Side-chain edits in a minibinder against a NodB homology domain protein

The target is a NodB homology domain-containing protein from Chlamydiota: MVLVFLYHKIGKGKYSIPLKILEKQFLSFKKKYNIVIPGEKLKIFKLNICITFDDAYFDFYHLVFPLLKKYKIKAVLSIPTKYILEKSKKTIKERLVSSSFEKINKNAFCSWKEIKKMSDSGYVEIASHSYSHSNLITTNNIEKEILLSKKILEEKIKKNISIFIYPFGKFNKKIHKLTKKNYRYIMRIGNTFNIGWKNLNKITYRISSNDLKMKNFIFYLYRYIINIIRKR

The starting design is an 85-residue minibinder: MSLLDLAVRFVRNFARQQGLDLSDPEDKRRALRHVESVLRVFYAELREFPGATPELGPPGRQFAREVRDDAALERFLERVRRAFE

In silico complex, binder last:
Amino acid sequence: MVLVFLYHKIGKGKYSIPLKILEKQFLSFKKKYNIVIPGEKLKIFKLNICITFDDAYFDFYHLVFPLLKKYKIKAVLSIPTKYILEKSKKTIKERLVSSSFEKINKNAFCSWKEIKKMSDSGYVEIASHSYSHSNLITTNNIEKEILLSKKILEEKIKKNISIFIYPFGKFNKKIHKLTKKNYRYIMRIGNTFNIGWKNLNKITYRISSNDLKMKNFIFYLYRYIINIIRKR
Amino acid sequence: MSLLDLAVRFVRNFARQQGLDLSDPEDKRRALRHVESVLRVFYAELREFPGATPELGPPGRQFAREVRDDAALERFLERVRRAFE
Repeated sequence: MVLVFLYHKIGKGKYSIPLKILEKQFLSFKKKYNIVIPGEKLKIFKLNICITFDDAYFDFYHLVFPLLKKYKIKAVLSIPTKYILEKSKKTIKERLVSSSFEKINKNAFCSWKEIKKMSDSGYVEIASHSYSHSNLITTNNIEKEILLSKKILEEKIKKNISIFIYPFGKFNKKIHKLTKKNYRYIMRIGNTFNIGWKNLNKITYRISSNDLKMKNFIFYLYRYIINIIRKR
Repeated sequence: MSLLDLAVRFVRNFARQQGLDLSDPEDKRRALRHVESVLRVFYAELREFPGATPELGPPGRQFAREVRDDAALERFLERVRRAFE
């Protein structure tokens, strides 16, 4: 089985984790578990985990990438390609400000130069997070969100892109049919374990990092077991 | 409720939630392998952190009492597998 964790930003607030807490989690994961990316071999008698970060915020390059190198940990970074600059001339302080998809600050995202550097390091596996980070059910152009985003990523980083991550976890049958044709691995939020990398309907479920704030995975495992037992 | 009854329910409810047909031999093997893997990891965590046991609910405390060592785990997992033969 594999458990896939979802992170977004470094800091305090909604969808954020303090850097010191993240470092403690990485140390614990490295000690106890088998850390993998999609397609890597799973160990039978260990918990296998995959670390994923969404949205490609600059704090990932500035704060998380150094920790990944320090501890030799691989992670997945999902990219909303519309908002990525070739490079930024802004200061670190100017780039660590808040950005949202309602009020875009492109300097608050990773640049293509930074993404290429992370991809070349071998510690960051690049995934598509669509083109515009839209709800794909309501978009006017699913081909742009799924296919163009792949093409742009492959041109910019000179690697095949095999992973797609649904913004907001939203899709329908038509959307998923197109995504399955073009990506080997497909992820969404789902708060459950996966059997492996070859899952039913080609969907790998992710668990929010808020569920990881517990000191001990035993309480998460117990809750998972009990919720399955109770639910008919 | 026995620990075996809880584990059988875990297999059945997991299979239903995943769209696995337990009358199909391959789907049955997948469901059993998943539940076995979760129970092995839960057992390993209990052995590493025995101080967590009082904070679990009654089913978790029952598991800790009945599955005390590796031999007890293997016997329990064999009983779970046999329940679906």

The site centers on a largely hydrophobic helical stretch of the target, from Phe217 to Arg230, with Met1 and Ile195 nearby. All structures and binding outcomes here are computed, not measured. Each candidate is compared with the baseline, the best design so far. Edited residues belong to the binder, and the partners they touch belong to the target.

The first candidate, Q18M, replaces a helix 1 glutamine that only grazes Leu200. In a word, the predicted effect is neutral. Met18 rests against Ile195, but this hydrophobic contact apparently adds little, and the baseline stands.

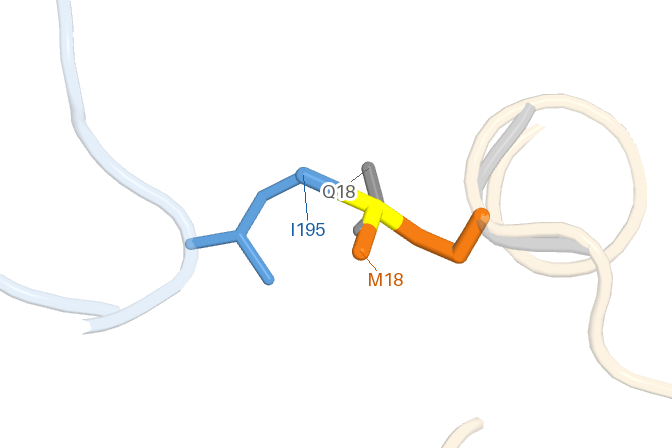
Q18M near target Ile195, with the old binder overlaid on the new pose, the old side chain gray, the new one orange and target residues blue. In every panel, a dashed line is a polar contact in that particular model; the text follows the consensus of the predictions, so the two can differ.

E45H changes a helix 2 glutamate that lies against Ile218. The complex is expected to form about as readily as before. His45 keeps that contact, adds Phe217 and hydrogen-bonds to Tyr33. These gains may only offset what glutamate provides, and the edit is not kept.

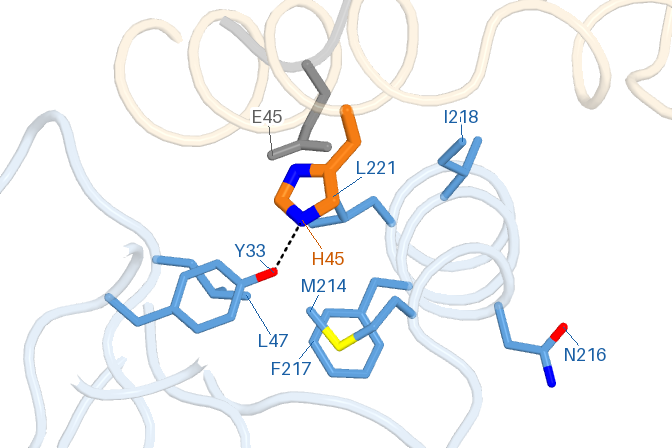
E45H with target Tyr33, Phe217 and Ile218.

E45M puts methionine in place of the same glutamate beside Ile218. Predicted binding is about as strong as in the baseline. Met45 touches Met214, Phe217 and Ile218. The position seems to tolerate varied chemistry without rewarding extra contacts, so Glu45 stays.

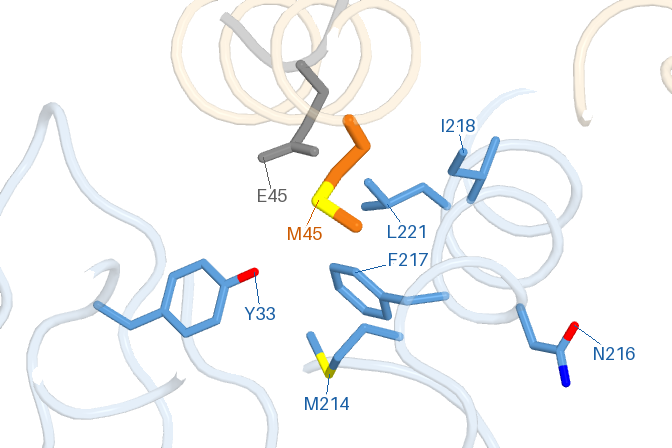
E45M with target Met214, Phe217 and Ile218.

G57D alters a loop glycine whose backbone hydrogen-bonds to Tyr222. The modelled effect is best summed up as neutral. Asp57 contacts and hydrogen-bonds to Tyr222 and forms a salt bridge with Arg230. The cost of desolvating the charge may cancel the benefit, and Gly57 remains.

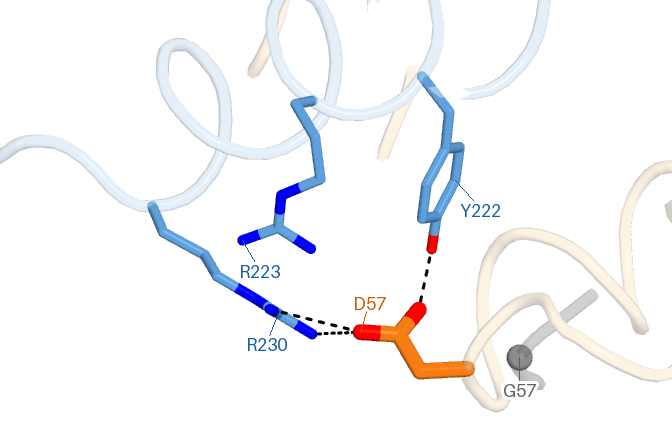
G57D with target Tyr222 and Arg230.

F49H replaces a loop phenylalanine that has no stable contact with the target. With this edit, the complex is predicted to form more readily. His49 has no lasting partner either, so contacts do not explain the gain; a more polar ring may simply suit this loop. The candidate becomes the baseline.

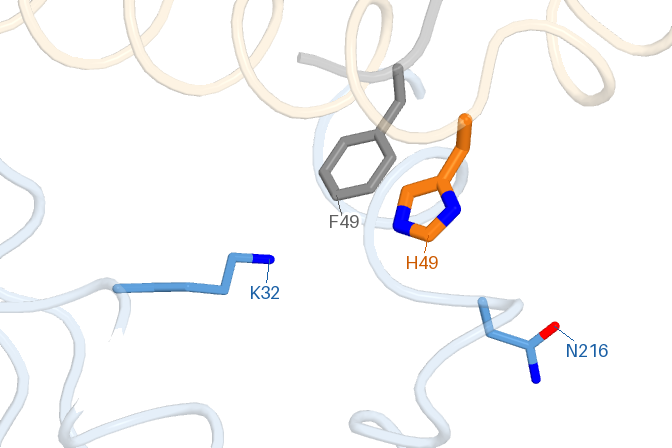
F49H with target Lys32 and Asn216.

The next candidate combines N13G, F14Y and A52Y. Asn13 lies against Ile228 and hydrogen-bonds to the backbone of Ile228, Ile229 and Lys231. Phe14 touches Ile195 and Ile228, and Ala52 touches Ile218. Modelled binding is weaker than in the baseline. Gly13 loses the hydrogen bonds and Tyr14 only brushes Tyr224 and Ile228, while Tyr52 spreads over Asn216, Ile218 and Phe219. Binder Arg16 and Arg30 also lose their bonds to the backbone of target Arg232 and Lys198, respectively. A loosened helix 1 is a plausible cause, but the edits cannot be separated, and none is kept.

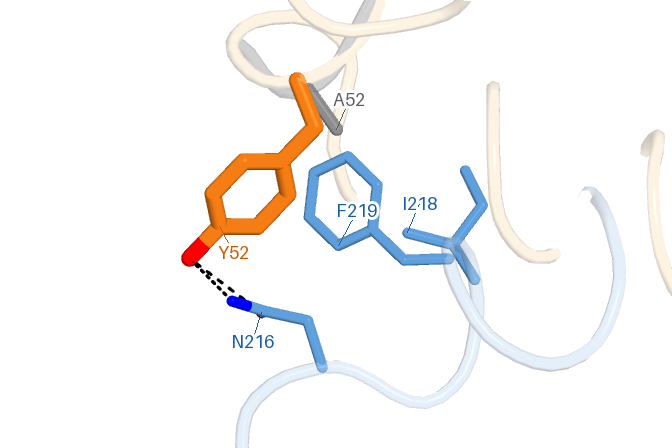
A52Y with target Asn216, Ile218 and Phe219, with the old binder overlaid on the new pose.

E55R reverses the charge of a helix 3 glutamate resting on Phe219. In a word, the prediction is better. Arg55 keeps the same partner, and binder Ser37 gains a hydrogen bond to the backbone of target Met1. Arginine can lie favorably against an aromatic ring, though the contacts do not establish this as the cause. The edit joins F49H in the baseline.

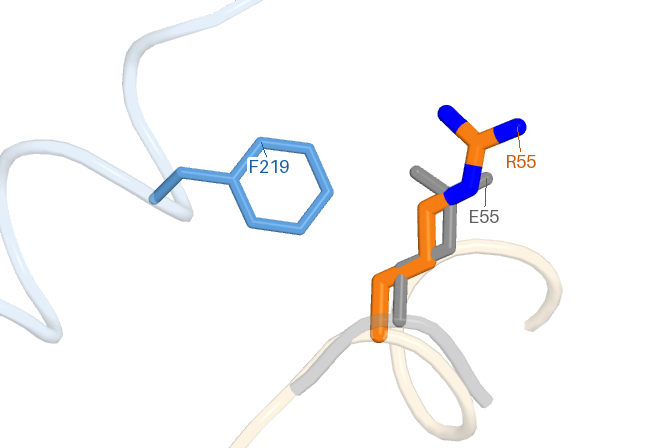
E55R with target Phe219.

G60M adds a side chain to a helix 4 glycine whose backbone hydrogen-bonds to Tyr222. The complex is expected to form less readily. Met60 touches Tyr222 and Ile225 but lacks the hydrogen bond, and binder Phe14 loses target Ile228. The bulk probably disturbs a close fit, and Gly60 stays.

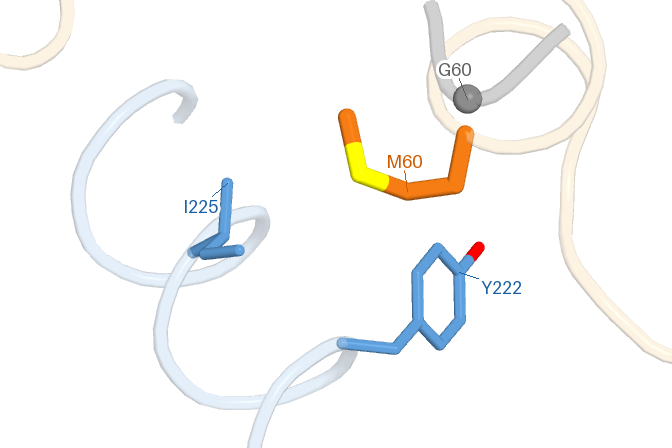
G60M with target Tyr222 and Ile225.

S2R, F14Y and R55K come together. Ser2 has no regular partner, Phe14 touches Ile195 and Ile228, and Arg55 touches Phe219. Predicted binding is far weaker than in the baseline. The new residues keep the same partners, with Arg2 still free, but binder Arg30 loses target Lys198, and binder His34 and Val38 lose target Met1. This suggests a shift of helix 2 that cannot be assigned to one edit. The candidate is dropped.

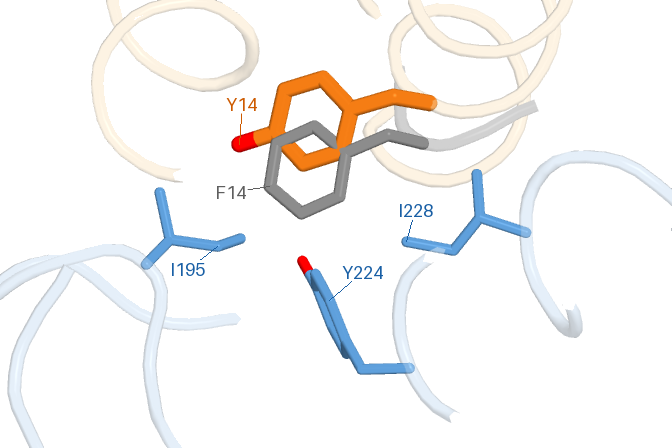
F14Y with target Ile195, Tyr224 and Ile228.

L6Y replaces a helix 1 leucine that sits against Ile229. The computed verdict, in a word, is worse. Tyr6 still touches Ile229, so no partner is lost there, but a flat ring with a polar tip may fit this aliphatic surface less well. Leu6 is retained.

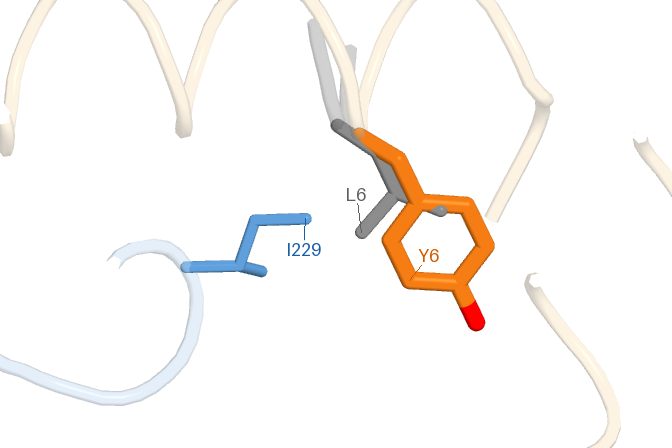
L6Y with target Ile229.

L56Y changes a loop leucine that contacts Phe219 and Tyr222. The complex is predicted to form much less readily. Tyr56 keeps both partners and adds Ile218, while binder Ala52 loses target Ile218 and Phe219. The larger ring appears to crowd out its neighbor, and the edit is discarded.

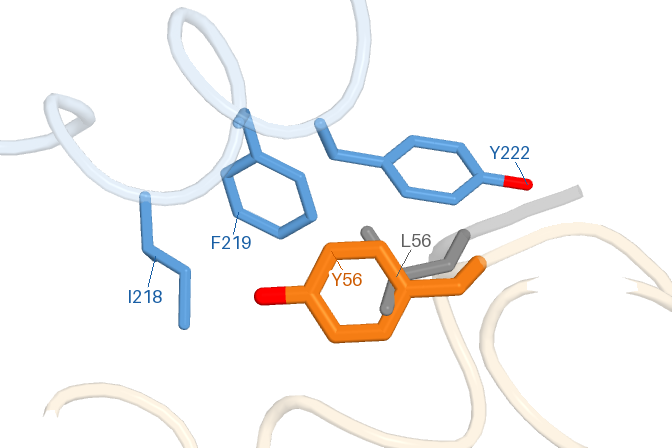
L56Y with target Ile218, Phe219 and Tyr222.

P58I replaces a helix 4 proline that only skims Tyr222. Modelled binding is far weaker than in the baseline. Ile58 makes equally little contact, yet distant interactions disappear, including a salt bridge between binder Glu48 and target Lys32. Proline's rigid backbone probably helps position this part of the binder, and Pro58 stays.

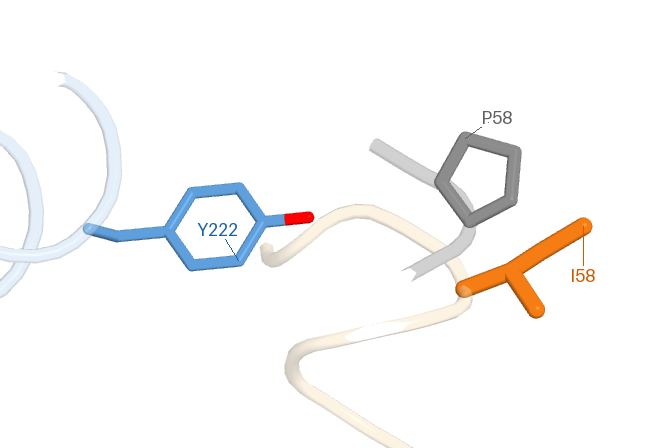
P58I with target Tyr222.

L46K introduces a charge at a helix 2 leucine that lies on Ile218. Summed up in a word, the prediction is worse. Lys46 scarcely reaches Ile218, likely because its charged tip favors water over a hydrophobic partner. The baseline is unchanged.

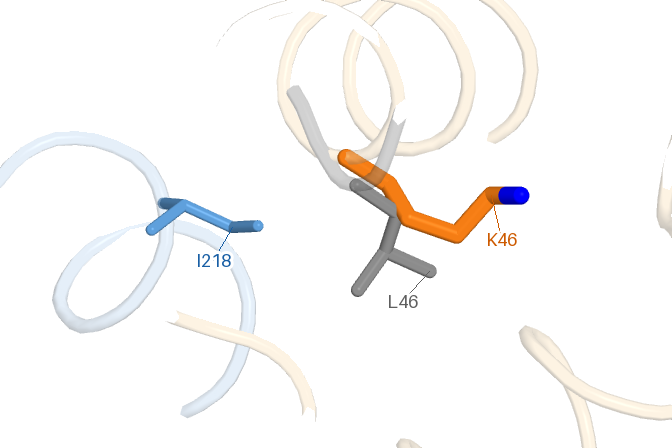
L46K with target Ile218.

Another candidate combines E36D, E48M and P58L. Glu36 grazes Ile44, Glu48 forms the salt bridge with Lys32, and Pro58 grazes Tyr222. The complex is expected to form far less readily. Asp36 and Met48 have no stable partners, and Leu58 remains marginal. Losing the proline could be enough, given P58I, although the missing salt bridge may contribute. None of the edits is carried forward.

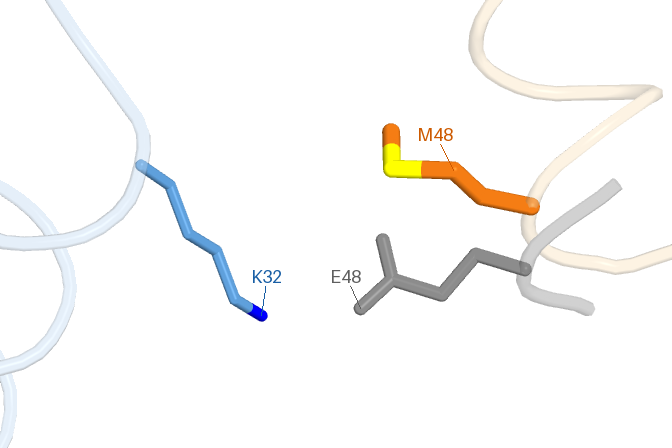
E48M with target Lys32.

F14Y alone adds a hydroxyl to the ring that touches Ile195 and Ile228. Predicted binding is much weaker than in the baseline. Tyr14 keeps only Ile228, and binder Arg30 loses its bond to target Lys198, as in both earlier candidates with this edit. The hydroxyl seems poorly accommodated among these nonpolar side chains and could account for those earlier declines. Phe14 stays.

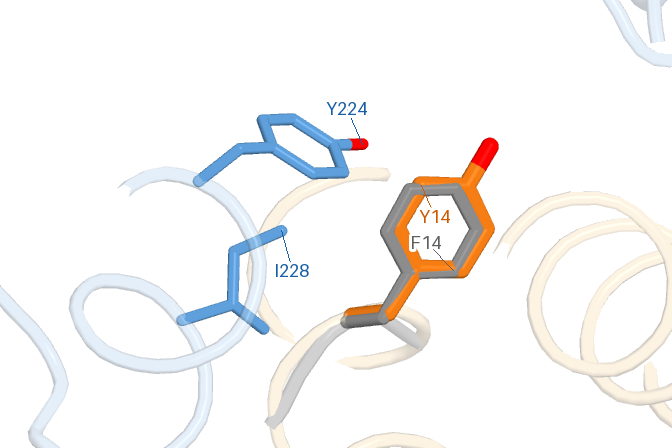
F14Y with target Tyr224 and Ile228, with the old binder overlaid on the new pose.

G57F returns to the glycine whose backbone bonds to Tyr222. The modelled result is, in short, far worse. Phe57 keeps the hydrogen bond and adds contact with Tyr222, so no lost interaction explains the decline. Since aspartate is tolerated here, the loop may object to a bulky hydrophobic ring rather than to every side chain. The edit is dropped.

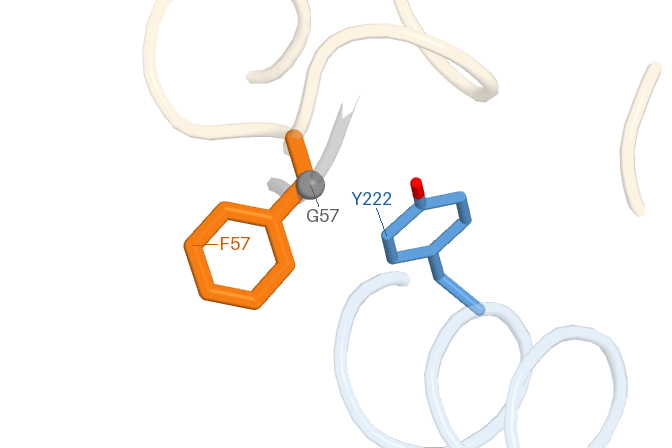
G57F with target Tyr222.

S37E replaces a helix 2 serine that hydrogen-bonds to the backbone of Met1. The complex is predicted to form less readily. Glu37 keeps that bond and also leans on Met1. A larger, charged group may be costly to bury here, and Ser37 remains.

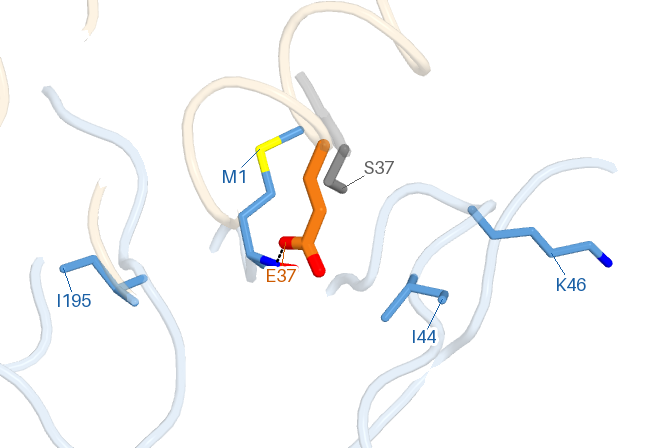
S37E with target Met1, Ile44, Lys46 and Ile195.

N13H, R33E and R55D are tested together. Asn13 touches Ile228 and hydrogen-bonds to the backbone of Ile228 and Ile229, Arg33 lies against Ile44, and Arg55 rests on Phe219. Predicted binding is stronger than in the baseline. His13 keeps its predecessor's contacts and adds a bond to the Lys231 backbone, while Glu33 and Asp55 keep the same partners. Binder Glu36 and Ser37 now touch target Phe45, and the serine's hydrogen bond moves there from Met1. Added negative charge may suit this lysine-rich target, but arginine also improves on glutamate at position 55, so charge alone is an incomplete explanation. No single edit can be credited, and all three are kept.

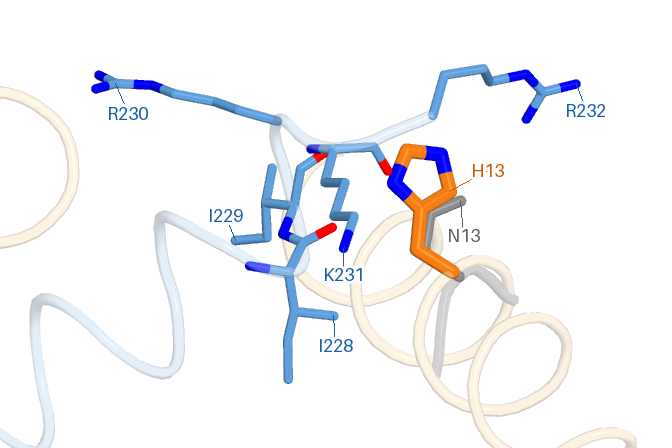
N13H with target Ile228, Ile229 and Lys231.

This candidate is the best overall, differing from the start by N13H, R33E, F49H and E55D. It is predicted to bind far better than the starting design, with a confidently modelled interface: MSLLDLAVRFVRHFARQQGLDLSDPEDKRRALEHVESVLRVFYAELREHPGATPDLGPPGRQFAREVRDDAALERFLERVRRAFE

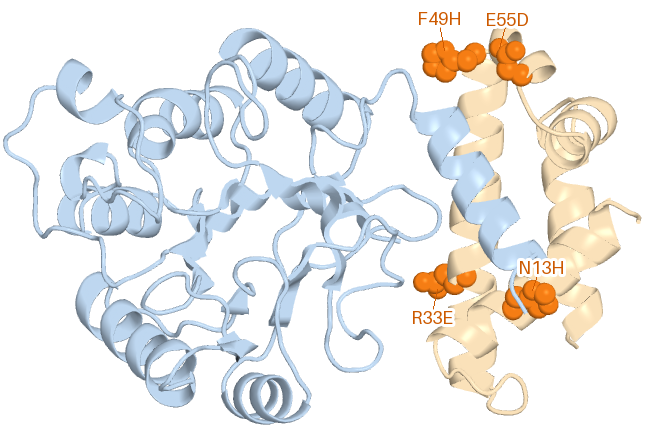
The final complex, with the target pale blue, the binder pale orange and side chains that differ from the start as orange spheres.

The predictions favor a closely fitted nonpolar surface along the target helix. Binder Leu6, Phe10 and Phe14 cover target Ile225, Ile228, Ile229 and Ile195. Binder Val38, Val41, Phe42, Leu46, Ala52 and Leu56 cover target Met1 and the helix face from Phe217 to Ile225. Around this core, the favored design has a hydrogen-bond donor at binder position 13 facing the target backbone, a small polar residue at 37, histidine at 49, and glutamates at 45 and 48 paired with target Lys32. Positions 18 and 45 tolerate the substitutions tried, and 55 shows no simple charge preference.

Near target Tyr222, the predictions favor a compact binder turn, with glycine or aspartate at 57, proline at 58 and glycine at 60. They disfavor tyrosine at 6, 14 and 56, bulky side chains at 57 and 60, lysine at 46 and glutamate at 37. Extra contacts alone do not reliably improve predicted binding to this target.